Researcher: A loop phenylalanine sits at the heart of this site on a RelE/ParE family toxin from a Rhizobiaceae toxin-antitoxin system. The binder is an antibody Fv.

The target is: MKYTVRLSVAAQRDIDALVDYLVVHAGEPVAQAYIDRLQTFLKGFQSFPKRGTVRSEIRDGLRIVGFERSLSIAFTVKGETVYILRVMSGGQELRLYDE

The starting design is: VH: QVELVQSGAEVKKPGESLKISCKGSGYTFTSDYLGWVRQAPGKGLEWMGEIDPEDGETEYSPSFQGQVTISADKSISTAYLQWSSLKASDTAMYYCARRNPDTNSLDYWGQGTLVTVSS VL: DIALTQPASVSGSPGQSITISCTGTSSNIGDNDGVSWYQQHPGKAPKLMIYEVSKRPSGVSNRFSGSKSGNTASLTISGLQAEDEADYYCSSIEVLLAALVFGGGTKLTVL

Predicted starting complex, target first:
Amino acid sequence: MKYTVRLSVAAQRDIDALVDYLVVHAGEPVAQAYIDRLQTFLKGFQSFPKRGTVRSEIRDGLRIVGFERSLSIAFTVKGETVYILRVMSGGQELRLYDE
Amino acid sequence: QVELVQSGAEVKKPGESLKISCKGSGYTFTSDYLGWVRQAPGKGLEWMGEIDPEDGETEYSPSFQGQVTISADKSISTAYLQWSSLKASDTAMYYCARRNPDTNSLDYWGQGTLVTVSS
Amino acid sequence: DIALTQPASVSGSPGQSITISCTGTSSNIGDNDGVSWYQQHPGKAPKLMIYEVSKRPSGVSNRFSGSKSGNTASLTISGLQAEDEADYYCSSIEVLLAALVFGGGTKLTVL
Repeated sequence: MKYTVRLSVAAQRDIDALVDYLVVHAGEPVAQAYIDRLQTFLKGFQSFPKRGTVRSEIRDGLRIVGFERSLSIAFTVKGETVYILRVMSGGQELRLYDE
Repeated sequence: QVELVQSGAEVKKPGESLKISCKGSGYTFTSDYLGWVRQAPGKGLEWMGEIDPEDGETEYSPSFQGQVTISADKSISTAYLQWSSLKASDTAMYYCARRNPDTNSLDYWGQGTLVTVSS
Repeated sequence: DIALTQPASVSGSPGQSITISCTGTSSNIGDNDGVSWYQQHPGKAPKLMIYEVSKRPSGVSNRFSGSKSGNTASLTISGLQAEDEADYYCSSIEVLLAALVFGGGTKLTVL
């Protein structure tokens, strides 16, 4: 049985900004390879949804997992759905709501 | 009373094919993942991969990708592990185990199938 | 070949407490709570003793406890008994592979 993975508007914006940054600073081939690995990683939530560290001191049910020591992914698992809330580069403060 | 019952021990020669089975009962077979774990003689446990019996989608450990085939027939609540050409190094105990996706643990294990590959 | 590191063996006397360590990386033990411990007696299938770092399945003695700090998980067995003599394996999610990984195993001897 597979969980559904849904990205919030904020998480999608985070990924779009990451793509723009990588294209400018690393070029399209490097950016594409990185995004492909990120997409594969996000697909893994379908079969291993309850990953990462629970951060209930921030928000009940919040989980954080790292990707390649460069990103922190904030998410929740509710029912059979994984809600990706934010995709943040290192050093960013966690903000669960856009703006 | 969740139970995983595996097929019996096998003695094979290098180059032969083999398909071993794991039948689940006492739960909804398609609700959980069914994994395979290898244990070579005197060695530790190695996760080989798993199948989602609902849709047949598989995931393999990199060490086993292309070395074995995992499959299932949900109509008879049975998963399979298959080699097209056995090697002596395939000699091991093979366990099936149910992975609970909520806890990510292998909560129920089959009794094991001993596979011996020798000339 | 991602594997978790465990000591090859540990020993203790009846009534003592012992701890088995399991060290991984940030992408497995460090990044999630999907850490389990299995007991295996000779000739038997493994048995789940601890899941989600520290939780016990029904029927598992409270002498067994688990914890983690950073990249290291620990299984503690208090009030050691002869039947605790077995091999012990840790496991964790490996988030980079969408897979499980095992430790190399620890042989516990009760002296």

Modeller: All structures and binding effects here are computed, not measured. Numbering is sequential along each chain; H: and L: mark the binder's heavy and light chains, and unprefixed residues are the target's. That phenylalanine, Phe48, lies against CDR-H3 and CDR-L3, while heavy-chain acids pair with Lys2, Lys43 and Lys50. Each round mutates the baseline, the best design so far.

Researcher: H:Thr30 grazes Met1, and H:Glu57 forms salt bridges with Lys2 and Lys43. Is H:T30N+H:E57G neutral for binding?

Modeller: No, it's predicted to be detrimental, so the baseline stays. No reliable pose emerges. Glycine cannot pair with the lysines, a plausible cost, though neither mutation is isolated.

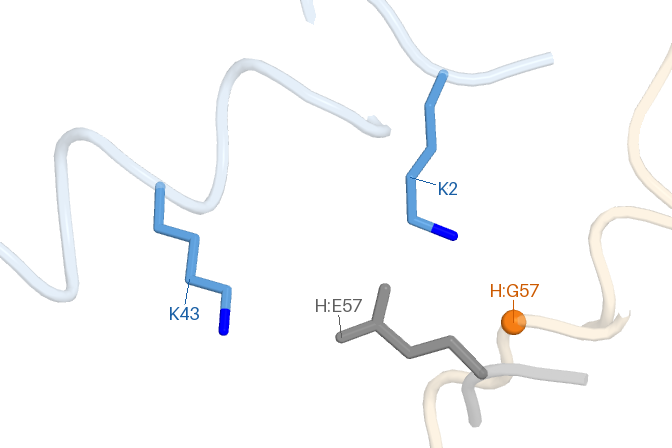
H:E57G beside Lys2 and Lys43, with the old side chain gray, the new residue orange and target residues blue. Dashes in these pictures mark polar contacts in a single prediction; only those that persist from model to model count as bonds in the text.

Researcher: H:Asp52 rests on Met1, hydrogen-bonds to its backbone and pairs with Lys2; L:Leu96 skims Phe41 and Glu68. What consequence does H:D52Y+L:L96R have?

Modeller: Predicted binding becomes stronger, and both mutations carry forward. H:Tyr52 lies against Met1 and Lys2 and hydrogen-bonds to the Lys2 backbone. H:Ser31 gains a backbone bond to Met1, while H:Tyr33 loses its bond there. L:Arg96 only brushes Phe41, so the ring covering the target's N-terminus is the likelier, though unproven, explanation.

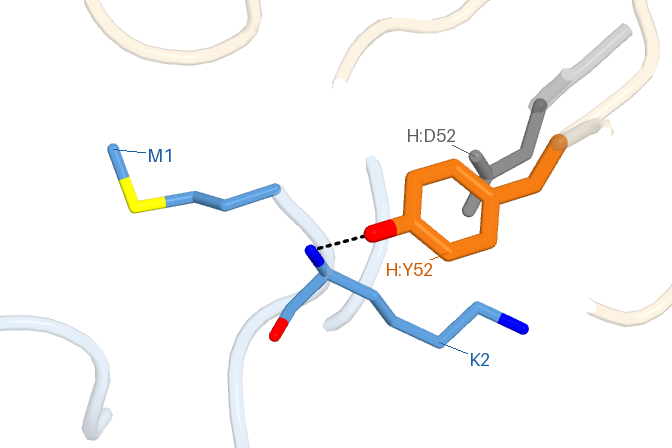
H:D52Y beside Met1 and Lys2.

Researcher: H:Asp32 hardly reaches Met1, and L:Ala98 sits against Phe48. Does H:D32L+L:A98W bind more tightly than the baseline?

Modeller: No, less tightly in the prediction. H:Leu32 stays marginal, L:Trp98 contacts Gly44 and Phe48, and L:Asp31 loses Val65. The bulky indole may nudge the light chain out of place, or removing the acid may matter.

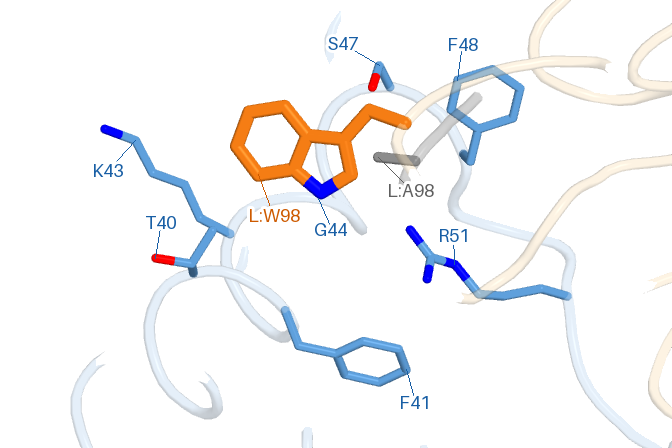
L:A98W among Phe41, Gly44, Ser47 and Phe48.

Researcher: H:Tyr33 leans on Ser47, L:Ile93 on Phe48, and L:Ser26 has no lasting contact. Is H:Y33T+L:S26T+L:I93V going to bind worse?

Modeller: Yes, worse, as modelled. L:Val93 keeps Phe48 and L:Thr26 stays unengaged, but H:Thr33 merely grazes Met1. The H:Tyr52 bond to Lys2 disappears, as does CDR-L1 packing against Val65 and Arg51. Losing the large ring may loosen the fit, but the mutations aren't separated.

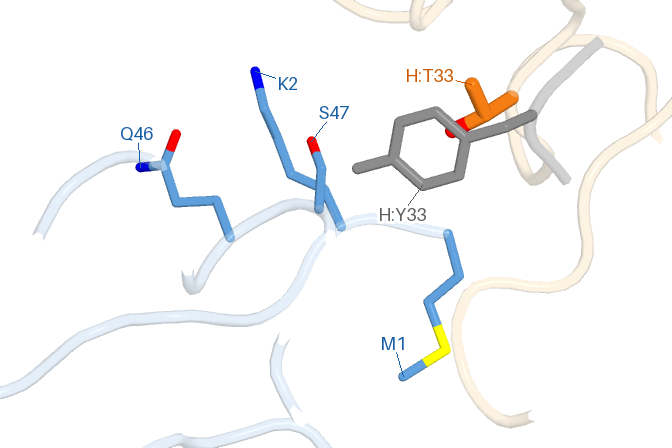
H:Y33T near Met1, Lys2, Gln46 and Ser47.

Researcher: L:Arg96 brushes Phe41, and L:Ala98 meets Phe48. Is L:R96Y+L:A98S a neutral change?

Modeller: No, it's computed to be detrimental. L:Tyr96 spreads over Phe41, Phe67 and Glu68 and bonds to the Glu68 backbone, while L:Ser98 retains Phe48. CDR-L1 gains hydrogen bonds but loses packing against Val65 and Arg51. That loss, or a hydroxyl beside Phe48, may outweigh the gains.

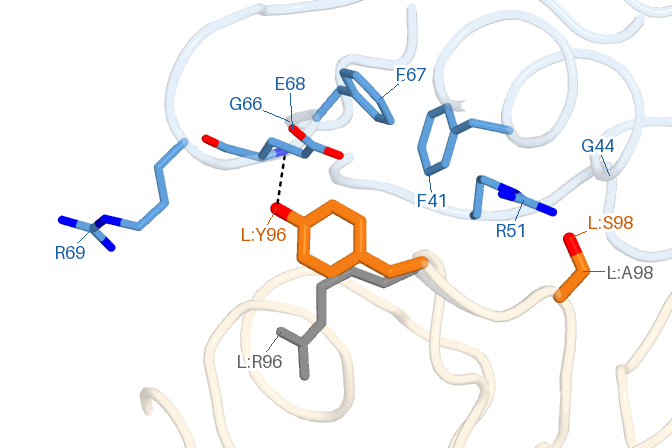
L:R96Y+L:A98S near Phe41, Gly44, Phe67 and Glu68.

Researcher: L:Asp31 bonds to the Gly52 and Gly66 backbones and touches Val65. L:Val95 contacts Val65 and Arg51, hydrogen-bonding to the latter through its backbone, and L:Ala99 skims Phe48. What does L:D31Q+L:V95L+L:A99Q do to binding?

Modeller: It becomes stronger in the prediction, making this the baseline. L:Gln31 preserves the aspartate's contacts, L:Leu95 packs against Phe41 and Arg51, and L:Gln99 remains peripheral. H:Asn104 also reaches Phe48. The longer leucine plausibly fills the space by Phe41 better, although credit belongs to the whole set.

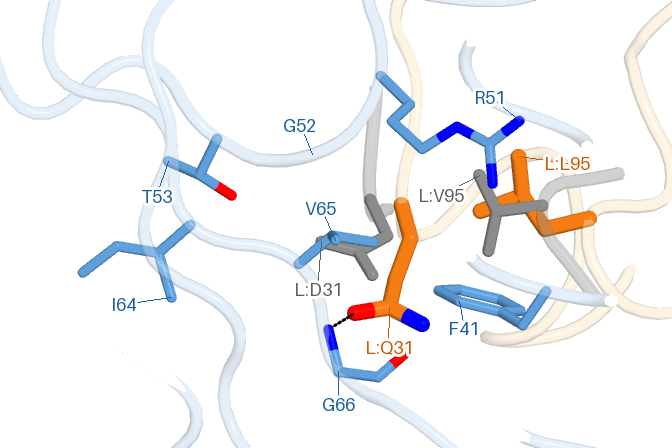
L:D31Q+L:V95L with Phe41, Arg51, Gly52, Val65 and Gly66.

Researcher: H:Tyr52 covers Met1 and Lys2, L:Gln31 holds Gly52, Val65 and Gly66, and L:Glu94 has no stable partner on the target. Does H:Y52D+L:Q31N+L:E94D bind more tightly?

Modeller: No, far less tightly by prediction, with no trustworthy pose to inspect. Removing the ring and shortening the glutamine could weaken both ends of the interface together.

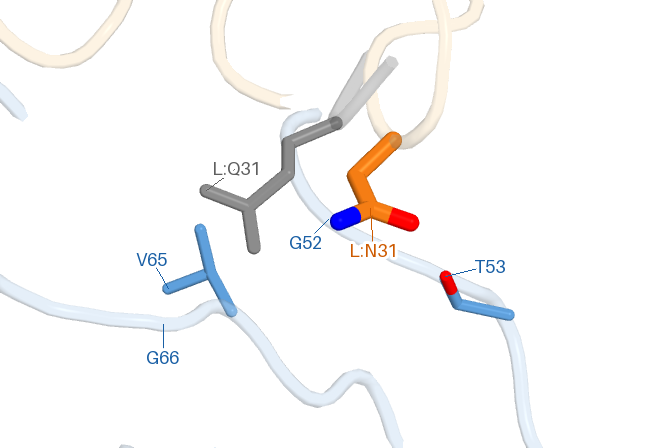
L:Q31N laid onto the earlier design's pose, near Gly52, Thr53, Val65 and Gly66.

Researcher: Suppose L:Glu94 stays, and only the tyrosine on Met1 and Lys2 and the glutamine by Val65 change. Is H:Y52D+L:Q31N going to bind worse than the baseline?

Modeller: Yes, it's expected to be far worse, again without a dependable pose. The drop therefore doesn't require L:E94D, but the share of each remaining mutation is unknown.

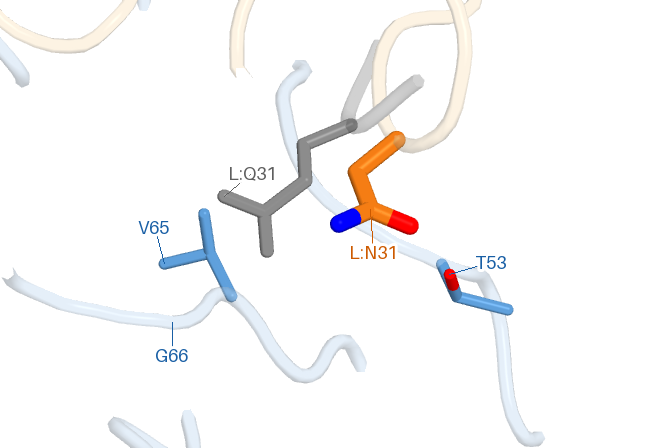
L:Q31N laid onto the earlier design's pose, beside Thr53, Val65 and Gly66.

Researcher: H:Glu57 pairs with Lys2 and Lys43, while L:Gln31 spans Gly52, Val65 and Gly66. Is H:E57Q+L:Q31S neutral?

Modeller: No, the predicted effect is detrimental. H:Gln57 trades the salt bridges for hydrogen bonds to Lys2 and Gln46. L:Ser31 keeps only the backbone bond to Gly52, which needs no particular side chain. Lost charge and lost reach are both plausible costs.

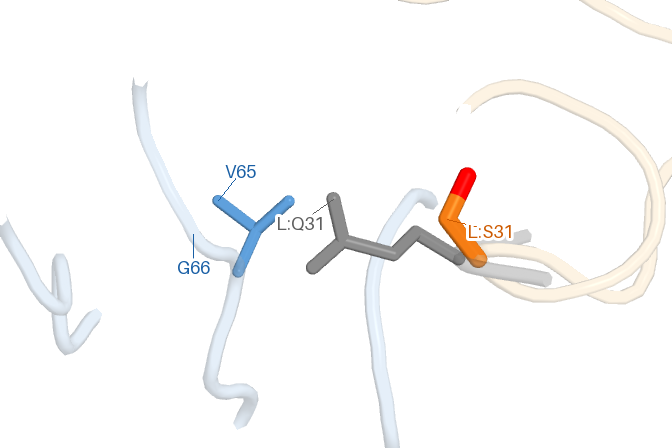
L:Q31S beside Val65 and Gly66.

Researcher: H:Tyr33 rests on Ser47; H:Arg99 bonds to the Ser47 backbone and lies along Phe48. What consequence does H:Y33E+H:R99L have?

Modeller: Computed binding becomes much weaker, and the pose is uncertain. Leucine's side chain cannot donate arginine's hydrogen bond, and glutamate lacks tyrosine's flat surface, so the pair probably undermines the centre of the site.

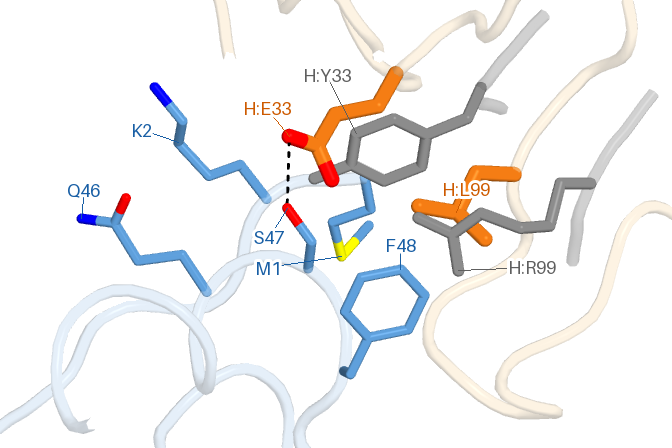
H:Y33E+H:R99L around Met1, Ser47 and Phe48.

Researcher: L:Ile93 contacts Phe48, and L:Leu95 contacts Phe41 and Arg51. Does L:I93R+L:L95E bind more tightly than the baseline?

Modeller: No, much less tightly, as predicted, and no convincing pose results. Glutamate might seem to suit Arg51, but burying charges against phenylalanines means stripping away their water, which probably costs too much here.

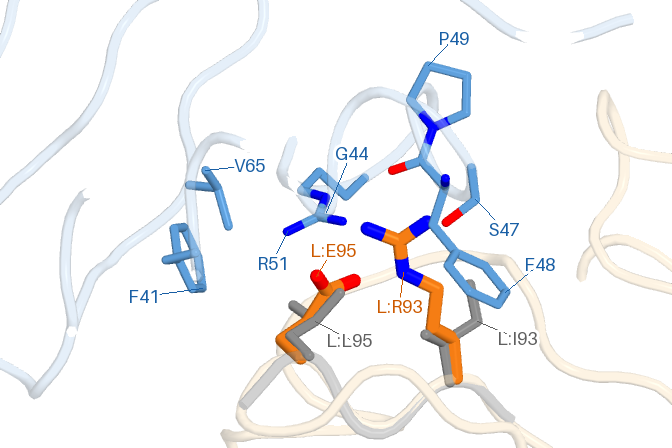
L:I93R+L:L95E laid onto the earlier design's pose, among Phe41, Phe48 and Arg51.

Researcher: H:Y52D+L:Q31D restores the starting aspartates where tyrosine covers Met1 and Lys2 and glutamine meets Gly52, Val65 and Gly66. Is it going to bind worse?

Modeller: Yes, far worse in the model, with no settled pose. Both aspartates make contacts in the starting design, so their effect seems to depend on the CDR-L3 mutations now present. The contacts don't reveal why.

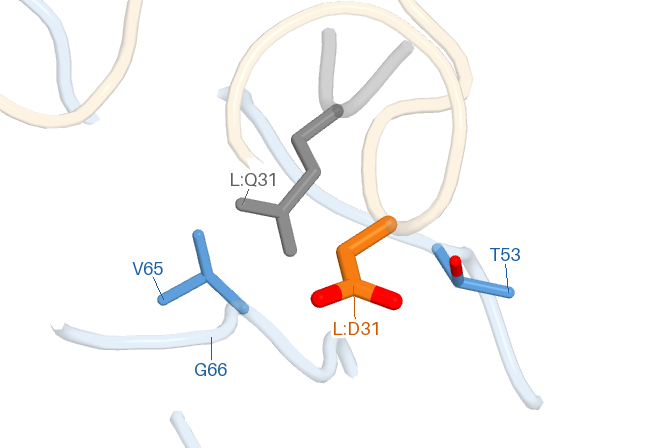
L:Q31D near Thr53, Val65 and Gly66.

Researcher: H:Pro101 lightly brushes Met1, Ser47 and Pro49. H:Asp102 hydrogen-bonds to Tyr3 and lies against Lys50 in a salt bridge. Is H:P101H+H:D102Y neutral for binding?

Modeller: No, it's predicted to be strongly detrimental. H:His101 settles on Met1, but H:Tyr102 offers only a backbone hydrogen bond to Lys50. Losing the salt bridge and the Tyr3 bond is a likely cause, and removing proline may also loosen the loop.

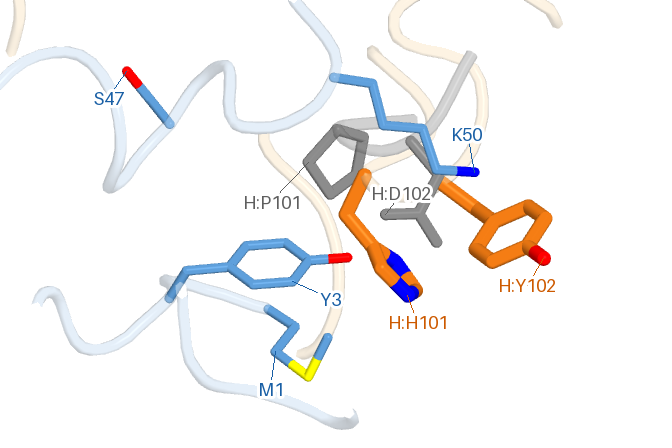
H:P101H+H:D102Y with Met1, Tyr3, Ser47 and Lys50.

Researcher: L:Gln31 engages Gly52, Val65 and Gly66, and L:Asn32 leans on Arg51. How does L:Q31D+L:N32D affect binding?

Modeller: Modelled binding becomes much weaker. L:Asp31 keeps the glutamine's partners, and L:Asp33 gains a salt bridge with Arg63, but L:Asp32 leaves Arg51 and only skims Lys50 and Gly52. Consecutive aspartates may repel one another or resist burial; the contacts alone hardly explain so large a drop.

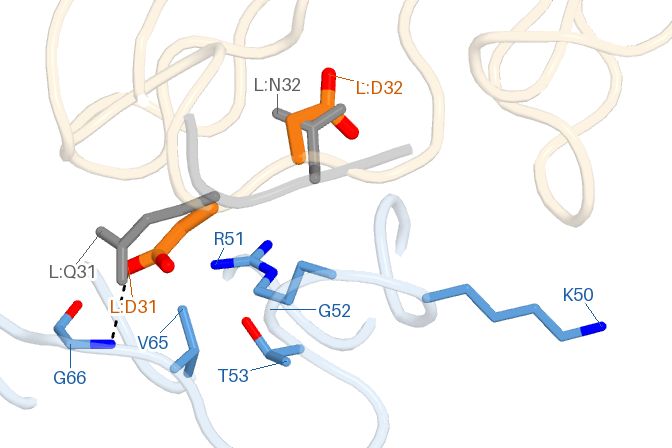
L:Q31D+L:N32D near Lys50, Arg51, Gly52 and Val65.

Researcher: H:Ser31 bonds backbone to backbone with Met1, and L:Ile93 touches Phe48. Does H:S31D+L:I93V bind more tightly?

Modeller: Yes, more tightly by prediction, and both join the baseline. Each new residue keeps its predecessor's contact, and L:Ser26 gains a hydrogen bond to Arg69. The acid may complement the positive N-terminal region, though no new salt bridge appears there. L:I93V also occurs in the unfavorable set with H:Y33T, so valine looks tolerated without being demonstrably helpful.

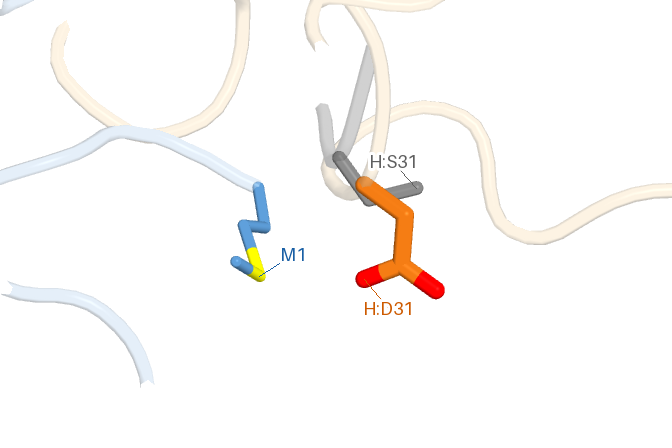
H:S31D beside Met1.

Researcher: H:Tyr52 covers Met1 and Lys2; H:Glu57 pairs with Lys2 and Lys43 and now bonds to Gln46. Is H:Y52D+H:E57D going to bind worse?

Modeller: Yes, it's computed to be worse. Both aspartates pair with Lys2, and H:Asp52 and H:Tyr33 bond to the Met1 backbone, while H:Asp31 loses its bond there. The shorter H:Asp57 misses Lys43 and Gln46. Concentrating charge on Lys2 apparently cannot replace the ring and the glutamate's reach.

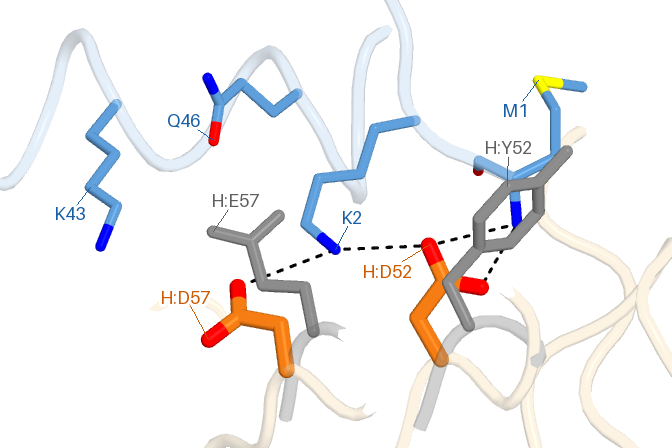
H:Y52D+H:E57D with Met1, Lys2, Lys43 and Gln46.

Researcher: H:Asp31 has its backbone bond to Met1, L:Ser26 bonds to Arg69, and L:Arg96 grazes Thr40 and Phe41. Is H:D31K+L:S26V+L:R96I neutral?

Modeller: No, it's expected to be detrimental. H:Lys31 retains the backbone bond and L:Ile96 stays marginal, but L:Val26 loses the Arg69 bond and L:Asn32 slips off Arg51. The missing hydroxyl and a positive charge near the N-terminus could each contribute.

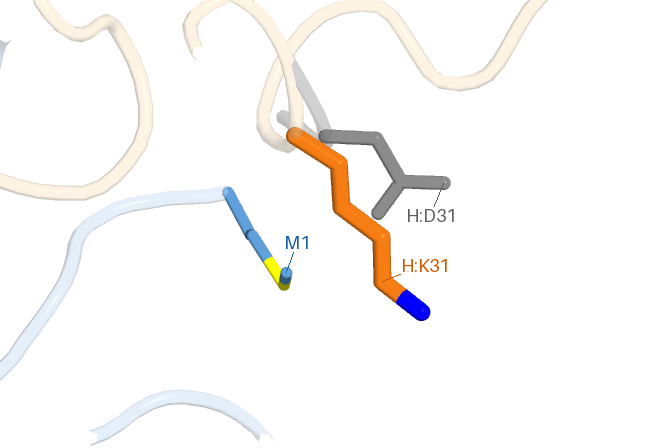
H:D31K beside Met1.

Researcher: Which design is best overall?

Modeller: The one carrying H:S31D+H:D52Y+L:D31Q+L:I93V+L:V95L+L:L96R+L:A99Q. It's predicted to bind far better than the start, with a confidently modelled interface.

Its sequence is: VH: QVELVQSGAEVKKPGESLKISCKGSGYTFTDDYLGWVRQAPGKGLEWMGEIYPEDGETEYSPSFQGQVTISADKSISTAYLQWSSLKASDTAMYYCARRNPDTNSLDYWGQGTLVTVSS VL: DIALTQPASVSGSPGQSITISCTGTSSNIGQNDGVSWYQQHPGKAPKLMIYEVSKRPSGVSNRFSGSKSGNTASLTISGLQAEDEADYYCSSVELRLAQLVFGGGTKLTVL

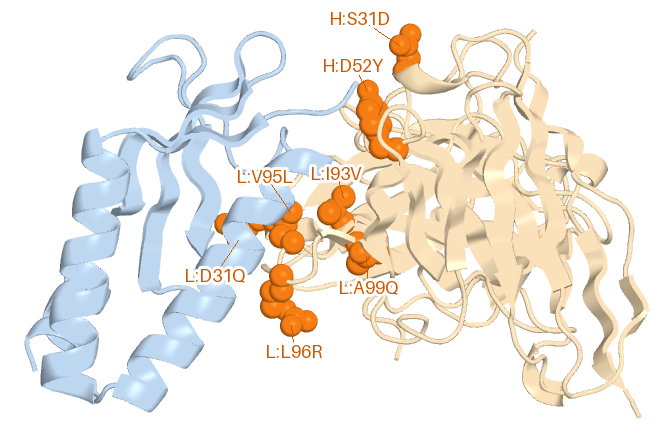
The final complex, with the target pale blue, the binder pale orange and side chains that differ from the start as orange spheres.

Researcher: What does this target want from a binder?

Modeller: The mutations come in groups, so individual preferences are inferences. Around Phe48 and Phe41, the predictions favor aliphatic side chains: L:Val93, L:Leu95, L:Leu100 and a small L:Ala98. Beside them, they favor keeping the H:Tyr33 ring, and H:Arg99 to bond with the Ser47 backbone.

At Met1 and Lys2 they favor an aromatic H:Tyr52, with H:Asp31 nearby. The lysines suit well-placed acids: H:Asp55 for Lys2, H:Glu59 for Lys43, the long H:Glu57 between them, and H:Asp102 for Lys50 and neighbouring Tyr3. CDR-L1 does best with neutral polar contacts: L:Gln31 reaching Val65 and Gly66, L:Asn32 against Arg51, and L:Ser26 bonding to Arg69.

The predictions disfavor charges at L:93 and L:95, a run of acids in CDR-L1, and shortening or neutralizing the acids that meet the lysines. They also disfavor the variants with big aromatics at L:96 or L:98, which gain contacts locally while giving up packing elsewhere.